The starting design is a 78-residue helical minibinder that rests its first two helices against a bacterial DUF2293 domain-containing protein.

Target sequence: MNRREAIESAVRILAPRIPRHEFEAVTDHALGSRGLHAASPETAAWLSLTAYIRHRLTDYDDLLNDGYDMESARFFVLDDMNGILEEWGSPRRVQAEDEPE

Starting binder: MTHRELVKELKELDRKLHKKLDAVKDSKKEEDKKIVKEIEELKKQMMFWAKQPEATDEVIKQLKKLLKDAQKLVAKVS

Folding the sequences together gives this model.
């Protein structure tokens, strides 16, 4: 199994009901991100999935632009992120204190 | 109201209070200093209760109280 296929498989396990458009975007990000080249396919998939949700599907970046620090911004979008993960059938959730970067 | 709904409402009120805080943070007027302290104390309580690891009935009760307090403070400083 090549790396793209491994990442795709991991994304489908982590988010079984992810829409096609978001699946492709998350997969492309996980495969193309320089910071994720050394990560396992499972880790790259999770980090790309949560990054996509945070930056594209919540107001996280708006909060940063309003002057919130990263920890507060991560906290305020946490329930929105977990709601999207639930909608997509994910067995996994994010916690604010567990977010690297 | 669910935990998710409460945090979403608190976030919107907090954004309004954050803008007021930013506008008056350097003021030397005593009225503005009092507003800064009120906003900072509310933000501290919000973060404490919202960060509890479980959304128990008590956590929900406290978040509902903070929502009411935040609404009153936003109205006061608007």
């Amino acid at each position: 199994m090549n790396r793209r296929e491994a990442i795709e498989s991991a994304v489908r396990i982590l988010a079984p009901r992810i829409p096609r458009h978001e699946f492709e975007a998350v997969t492309d990000h996980a495969l193309g991100s320089r910071g994720l080249h050394a990560a396992s396919p499972e880790t790259a998939a999770w980090l790309s999935l949560t990054a996509y949700i945070r930056h594209r599907l919540t107001d996280y970046d708006d909060l940063l632009n309003d002057g919130y620090d990263m920890e507060s911004a991560r906290f305020f979008v946490l329930d929105d992120m977990n709601g999207i993960l639930e909608e997509w059938g994910s067995p996994r959730r994010v916690q604010a204190e567990d977010e690297p970067e | 109201m669910t935990h998710r709904e409460l945090v979403k409402e608190l976030k919107e009120l907090d954004r309004k209070l954050h803008k007021k805080l930013d506008a008056v943070k350097d003021s030397k007027k005593e009225e503005d200093k009092k507003i800064v302290k009120e906003i900072e104390e509310l933000k501290k309580q919000m973060m404490f209760w919202a960060k509890q690891p479980e959304a128990t009935d008590e956590v929900i009760k406290q978040l509902k109280k903070l929502l009411k307090d935040a609404q009153k403070l936003v109205a006061k400083v608007s």

The target offers an aromatic patch of Tyr68, Phe75 and Phe76, bordered by acidic residues including Asp59, Asp66, Asp79 and Asp80. On the binder's first helix, Arg4, Lys11 and Arg15 form salt bridges with this border, while Asp14 and His18 meet target Tyr68. The second helix sets Met47, Ala50 and Lys51 against target Phe75.

All structures and binding outcomes here are computed, not measured. Each variant is built from and compared with the reference, the best design up to that point.

## Asp22 to Met and Lys61 to Glu

Carrying Asp22 to Met and Lys61 to Glu, the binder is predicted to bind better than the starting design. Met22, on helix 1, grazes target Asp66, where the aspartate had no stable contact. Position 61, on helix 3, has no lasting partner in either form. Binder His18 also settles against target Asp66, while some polar links disappear, including binder Arg4's salt bridge to target Asp80. Neither substitution can be credited alone, and both enter the new reference.

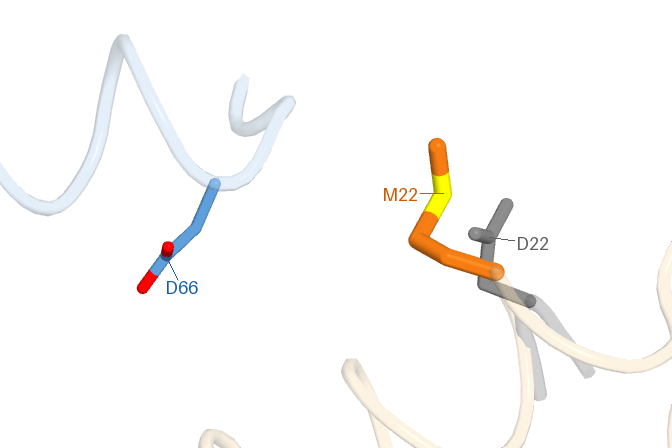
Asp22 to Met beside target Asp66, with the old side chain in gray, the new one in orange and the target in blue. Throughout, dashed lines are the polar contacts of just the one model drawn; the text goes by what most predictions agree on, which may be fewer bonds.

## Arg15 to Val and Met22 to Tyr

With Arg15 to Val and Met22 to Tyr, the modelled association seems to deteriorate. Arg15 forms salt bridges with target Asp59 and Asp66 and leans on Leu63, whereas the short, uncharged valine only skims the surface. Tyr22 adds little beyond a brush with target Gly67. The lost bridges are a likely cause, though the paired change leaves that unproven.

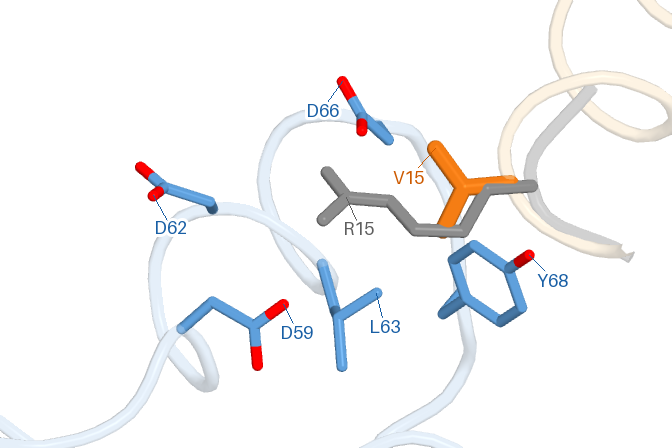
Arg15 to Val among target Asp59, Leu63, Asp66 and Tyr68.

## His18 to Ser

For predicted binding, His18 to Ser is strongly detrimental. The histidine, on helix 1, lies against target Asp66 and Tyr68 and hydrogen-bonds to the Asp66 backbone. Serine is probably too short to do the same, but the variant cannot be placed reliably on the target, so its contacts are unknown.

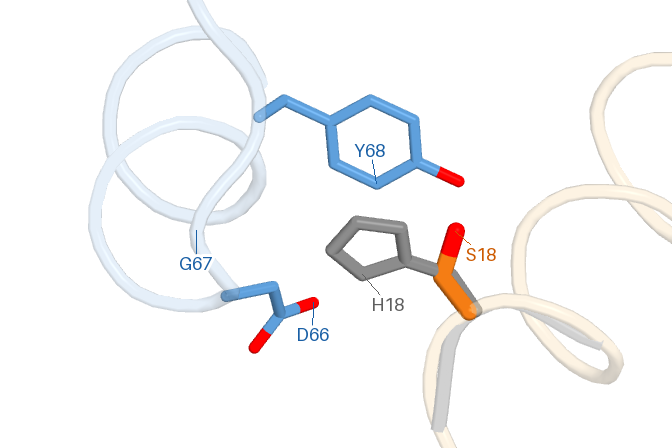
His18 to Ser, overlaid on the reference's pose, near target Asp66, Gly67 and Tyr68.

## Asp69 to Glu

Judged against the reference, the Asp69 to Glu variant has a firmer computed hold. Neither side chain at this helix 3 position keeps in touch with the target. Binder Arg15 regains a backbone hydrogen bond to target Tyr68, but the contacts offer no direct explanation for the gain. Glu69 is carried forward.

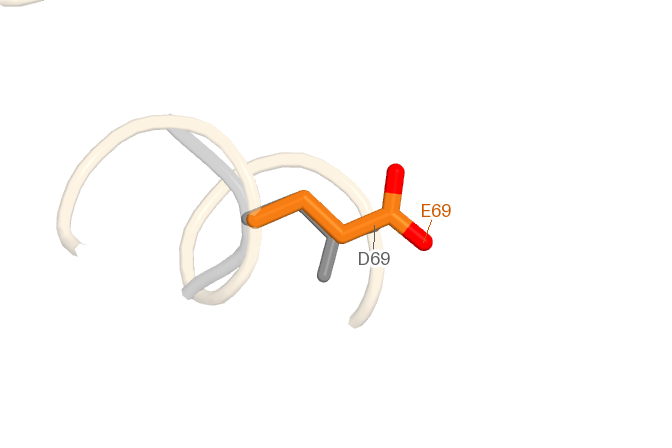
Asp69 to Glu, with no target residue near enough to draw.

## Met22 to Lys

With Met22 to Lys in place, the binder is expected to bind far worse. Lysine turns a light touch on target Asp66 into packing and a salt bridge, which looks attractive. Elsewhere, though, binder Lys11 trades its bridge to target Asp59 for contacts with Phe75, and binder Arg15 loses its backbone bond to target Tyr68. The new charge pair may come at the cost of the helix's overall fit. Met22 stays.

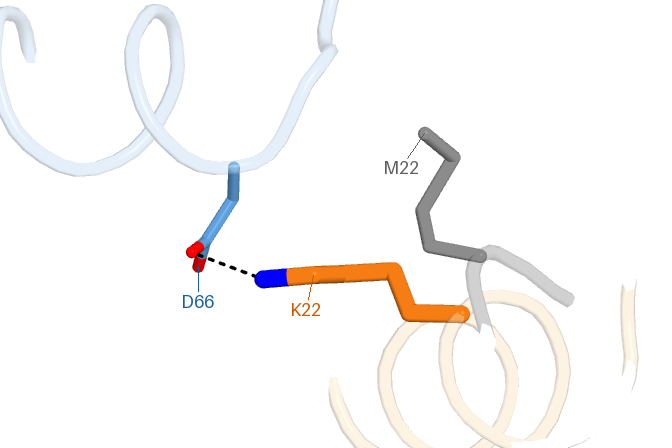
Met22 to Lys next to target Asp66.

## Lys43 to Leu

When Lys43 is changed to Leu, predicted affinity slips. The lysine, on helix 2, only just reaches target Tyr68, and leucine makes no consistent contact. Packing is also lost between binder His18 and target Asp66, and between binder Met47 and target Ser72. A positive charge may be useful near this acidic target even without a salt bridge.

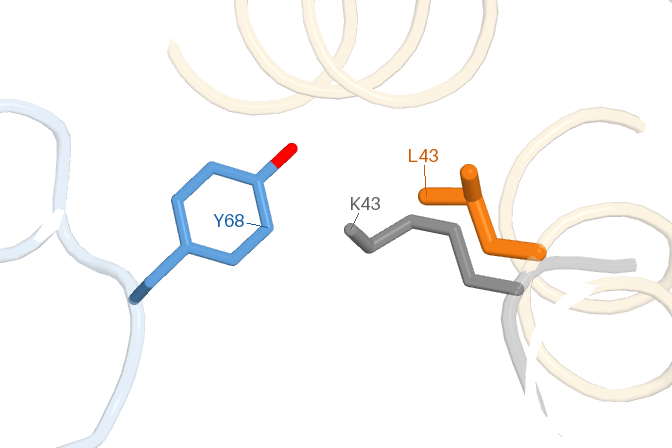
Lys43 to Leu near target Tyr68.

## Lys11 to Arg

Carrying Lys11 to Arg, the binder is predicted to bind far worse than the reference. From helix 1, Lys11 bridges to target Asp59 and Asp80, rests on Phe76 and hydrogen-bonds to that residue's backbone. Arginine keeps the charge, but its broad, flat tip may not fit where lysine's compact amine does. No trustworthy binding geometry emerges to test that idea.

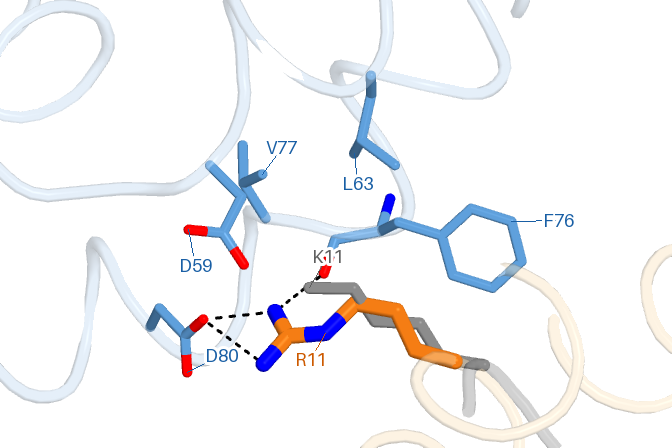
Lys11 to Arg among target Asp59, Leu63, Phe76 and Asp80.

## His18 to Leu

With His18 to Leu, the computed association seems to deteriorate sharply. Leucine still covers target Tyr68 but gives up both the packing and the backbone hydrogen bond at Asp66. Binder Lys11 also loses its bond to the target Phe76 backbone. Hydrophobic bulk alone appears to be a poor replacement for a ring that can also hydrogen-bond.

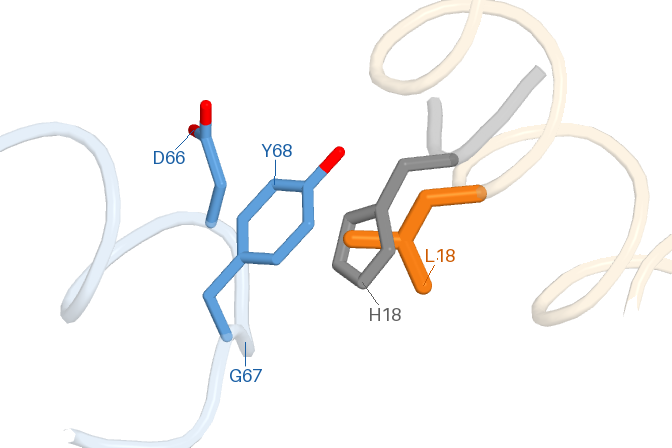
His18 to Leu beside target Asp66, Gly67 and Tyr68.

## Lys43 to Glu

As far as modelled binding goes, Lys43 to Glu is detrimental. Glutamate grazes target Tyr68 much as lysine does, but binder His18 switches its hydrogen bond from target Asp66 to Gly67, and binder Lys11 and Asp14 lose some contact with target Phe76. Both leucine and glutamate remove the positive charge, which supports an electrostatic role for Lys43.

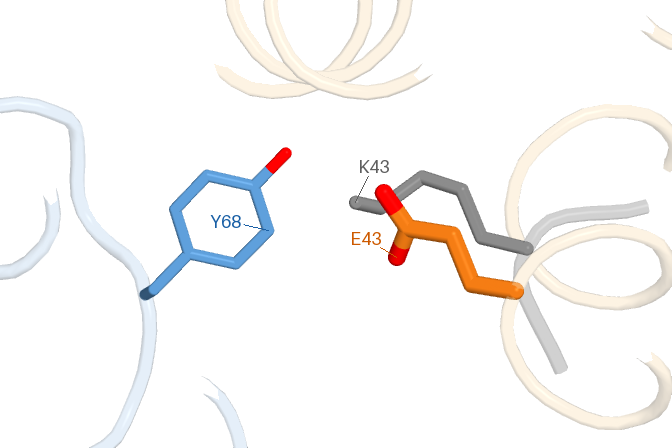
Lys43 to Glu near target Tyr68.

## Lys11 to Leu and Arg15 to Tyr

Against the reference, the variant with Lys11 to Leu and Arg15 to Tyr has a much looser predicted hold. Leu11 sits on target Phe75 and Phe76, while Tyr15 meets target Leu63, Tyr68 and Phe76 and hydrogen-bonds to Asp66. The salt bridges from both positions are gone, however. The added packing apparently cannot compensate, although each substitution's share of the loss is unknown.

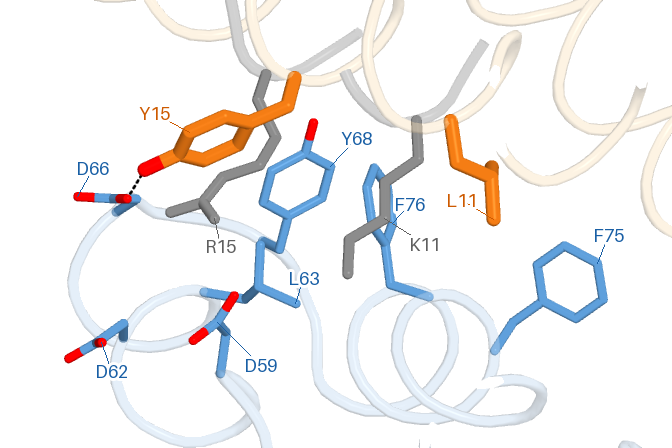
Lys11 to Leu and Arg15 to Tyr with target Asp59, Leu63, Asp66, Tyr68, Phe75 and Phe76.

## His18 to Ile

With His18 to Ile in place, the binder is expected to bind much more weakly. The predicted complex is too uncertain for its contacts to be read. Isoleucine's side chain cannot reproduce histidine's hydrogen bond to the target Asp66 backbone, so it plausibly shares leucine's shortcoming.

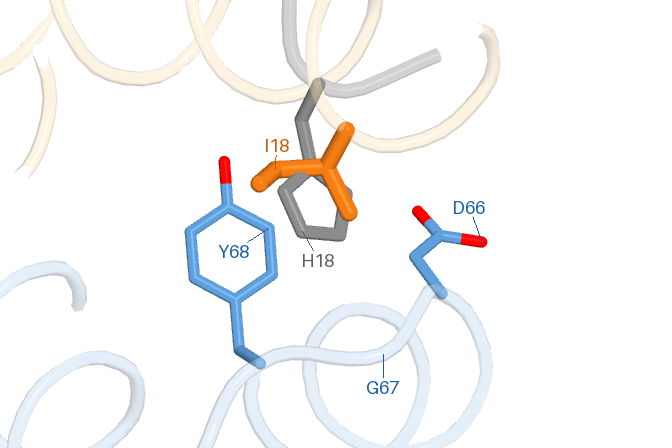
His18 to Ile beside target Asp66, Gly67 and Tyr68.

## Ala50 to Met

When Ala50 becomes Met, computed affinity climbs. Both side chains contact target Phe75 from helix 2, but the long, flexible methionine can probably cover more of the ring. Helix 1 adjusts too: binder Lys11 gains packing on target Phe75 and a bridge to Asp79 while losing the one to Asp59, and binder Arg15 now reaches target Phe76. Met50 joins the reference.

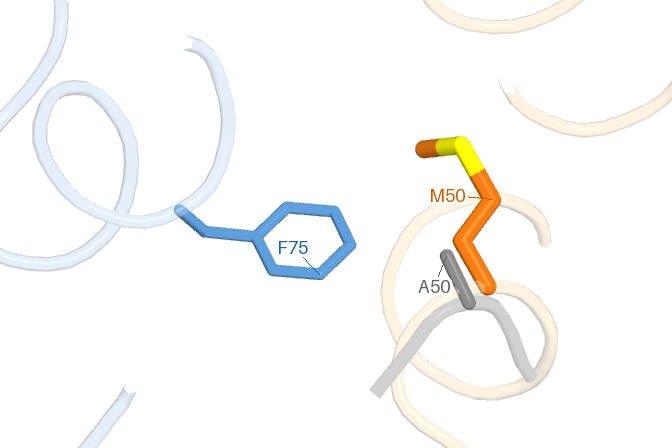
Ala50 to Met against target Phe75.

## His18 to Ile alongside Met50

Carrying His18 to Ile, the Met50 binder is predicted to bind far worse than the reference. This time the contacts are readable: isoleucine lies on target Gly67 and Tyr68 but loses histidine's packing and hydrogen bond at Asp66. Binder Arg15 also shifts its packing from target Phe76 to Tyr68. The link to target Asp66 again looks important.

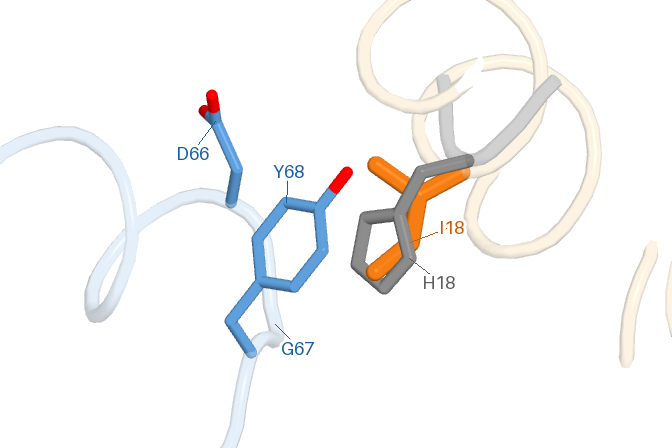
His18 to Ile with target Asp66, Gly67 and Tyr68.

## Asp14 to Thr

With Asp14 to Thr, the modelled association seems to weaken greatly. Asp14, on helix 1, hydrogen-bonds to target Tyr68 through both side chain and backbone, and rests on Phe76. Threonine keeps only the packing, and neighboring binder Arg15 loses its links to target Tyr68 and Leu63. The carboxylate, a good acceptor for a tyrosine hydroxyl, probably helps organize this whole cluster.

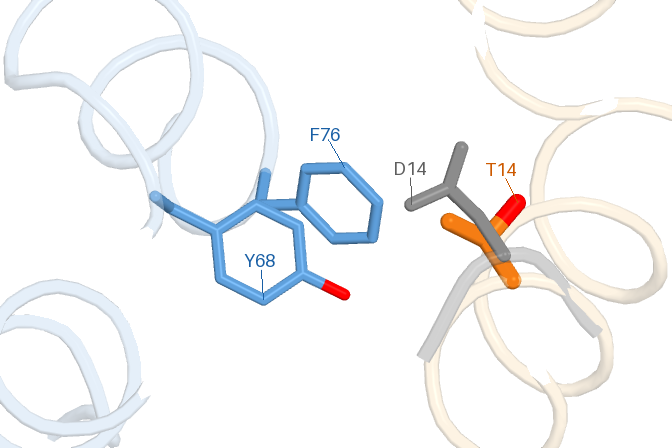
Asp14 to Thr next to target Tyr68 and Phe76.

## Lys11 to Arg and Arg15 to Lys

For predicted binding, combining Lys11 to Arg with Arg15 to Lys is highly detrimental. Arg11 keeps the contacts with target Phe76 but loses Phe75 and the Asp79 bridge. Lys15 still bridges to target Asp59 but no longer packs against it, Leu63 or Phe76. Net charge is unchanged, which suggests that side-chain shape matters at one or both positions.

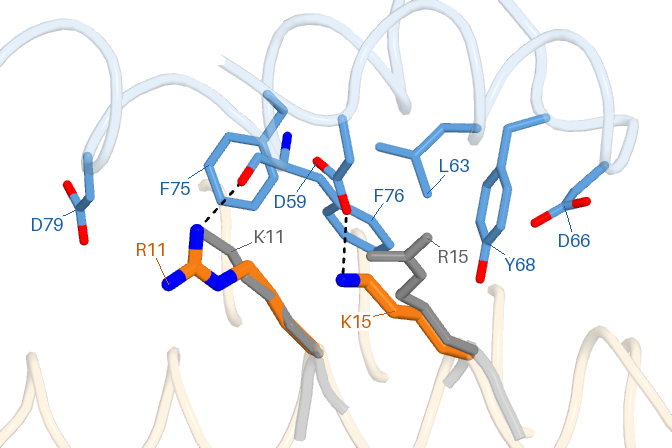
Lys11 to Arg and Arg15 to Lys among target Asp59, Leu63, Phe75, Phe76 and Asp79.

## Arg15 to His

Compared with the reference, the Arg15 to His variant's computed hold is far looser. Histidine touches target Leu63 and Tyr68 and hydrogen-bonds to Asp66, but forfeits the Asp59 salt bridge and the Phe76 packing. Shorter and mostly neutral, it seems to lack arginine's useful combination of reach, charge and a flat packing surface.

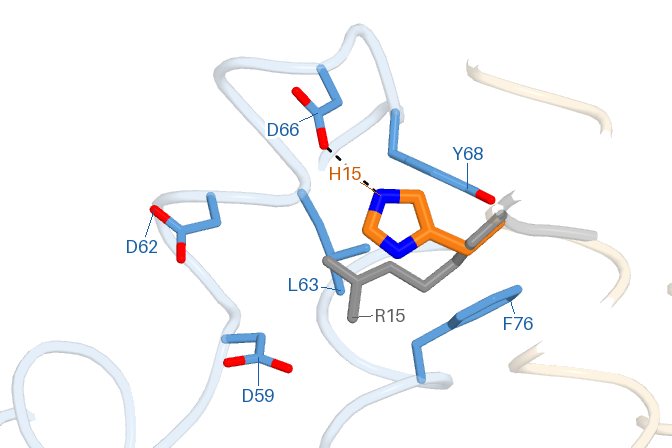
Arg15 to His among target Asp59, Leu63, Asp66, Tyr68 and Phe76.

## The resulting design

The best design overall is the Ala50 to Met variant, which also carries Asp22 to Met, Lys61 to Glu and Asp69 to Glu. It is predicted to bind far better than the start, with a confidently modelled interface.

Final binder: MTHRELVKELKELDRKLHKKLMAVKDSKKEEDKKIVKEIEELKKQMMFWMKQPEATDEVIEQLKKLLKEAQKLVAKVS

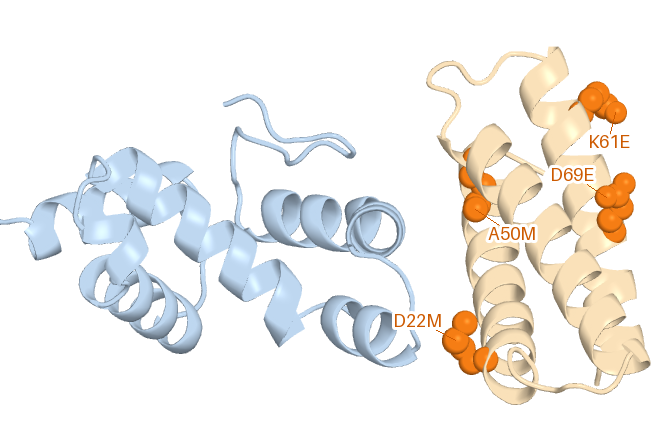
The whole final complex, with the target in pale blue, the binder in pale orange and side chains that differ from the start as orange spheres.

## What this target wants

The predictions favor a first helix whose side chains combine polar bonds with packing. Binder Lys11 pairs with target Asp79 while lying across Phe75 and Phe76, and binder Arg15 pairs with target Asp59 while covering Leu63 and Phe76. Binder Asp14 supplies a hydrogen-bond acceptor for target Tyr68, and binder His18 offers a polar ring that touches the same tyrosine and bonds to the target Asp66 backbone.

On the second helix, they favor methionine over alanine at position 50, joining binder Met47 and Lys51 around target Phe75, with that lysine also bridging to target Glu71. At the binder's periphery, lysine is preferred to leucine or glutamate at 43, and methionine to lysine at 22.

They disfavor small or purely hydrophobic replacements for binder His18, threonine at 14, and trading the charges at 11 and 15 for packing. Even exchanging lysine and arginine there fares poorly, so a binder for this acidic surface probably needs to match its shape as well as its charge.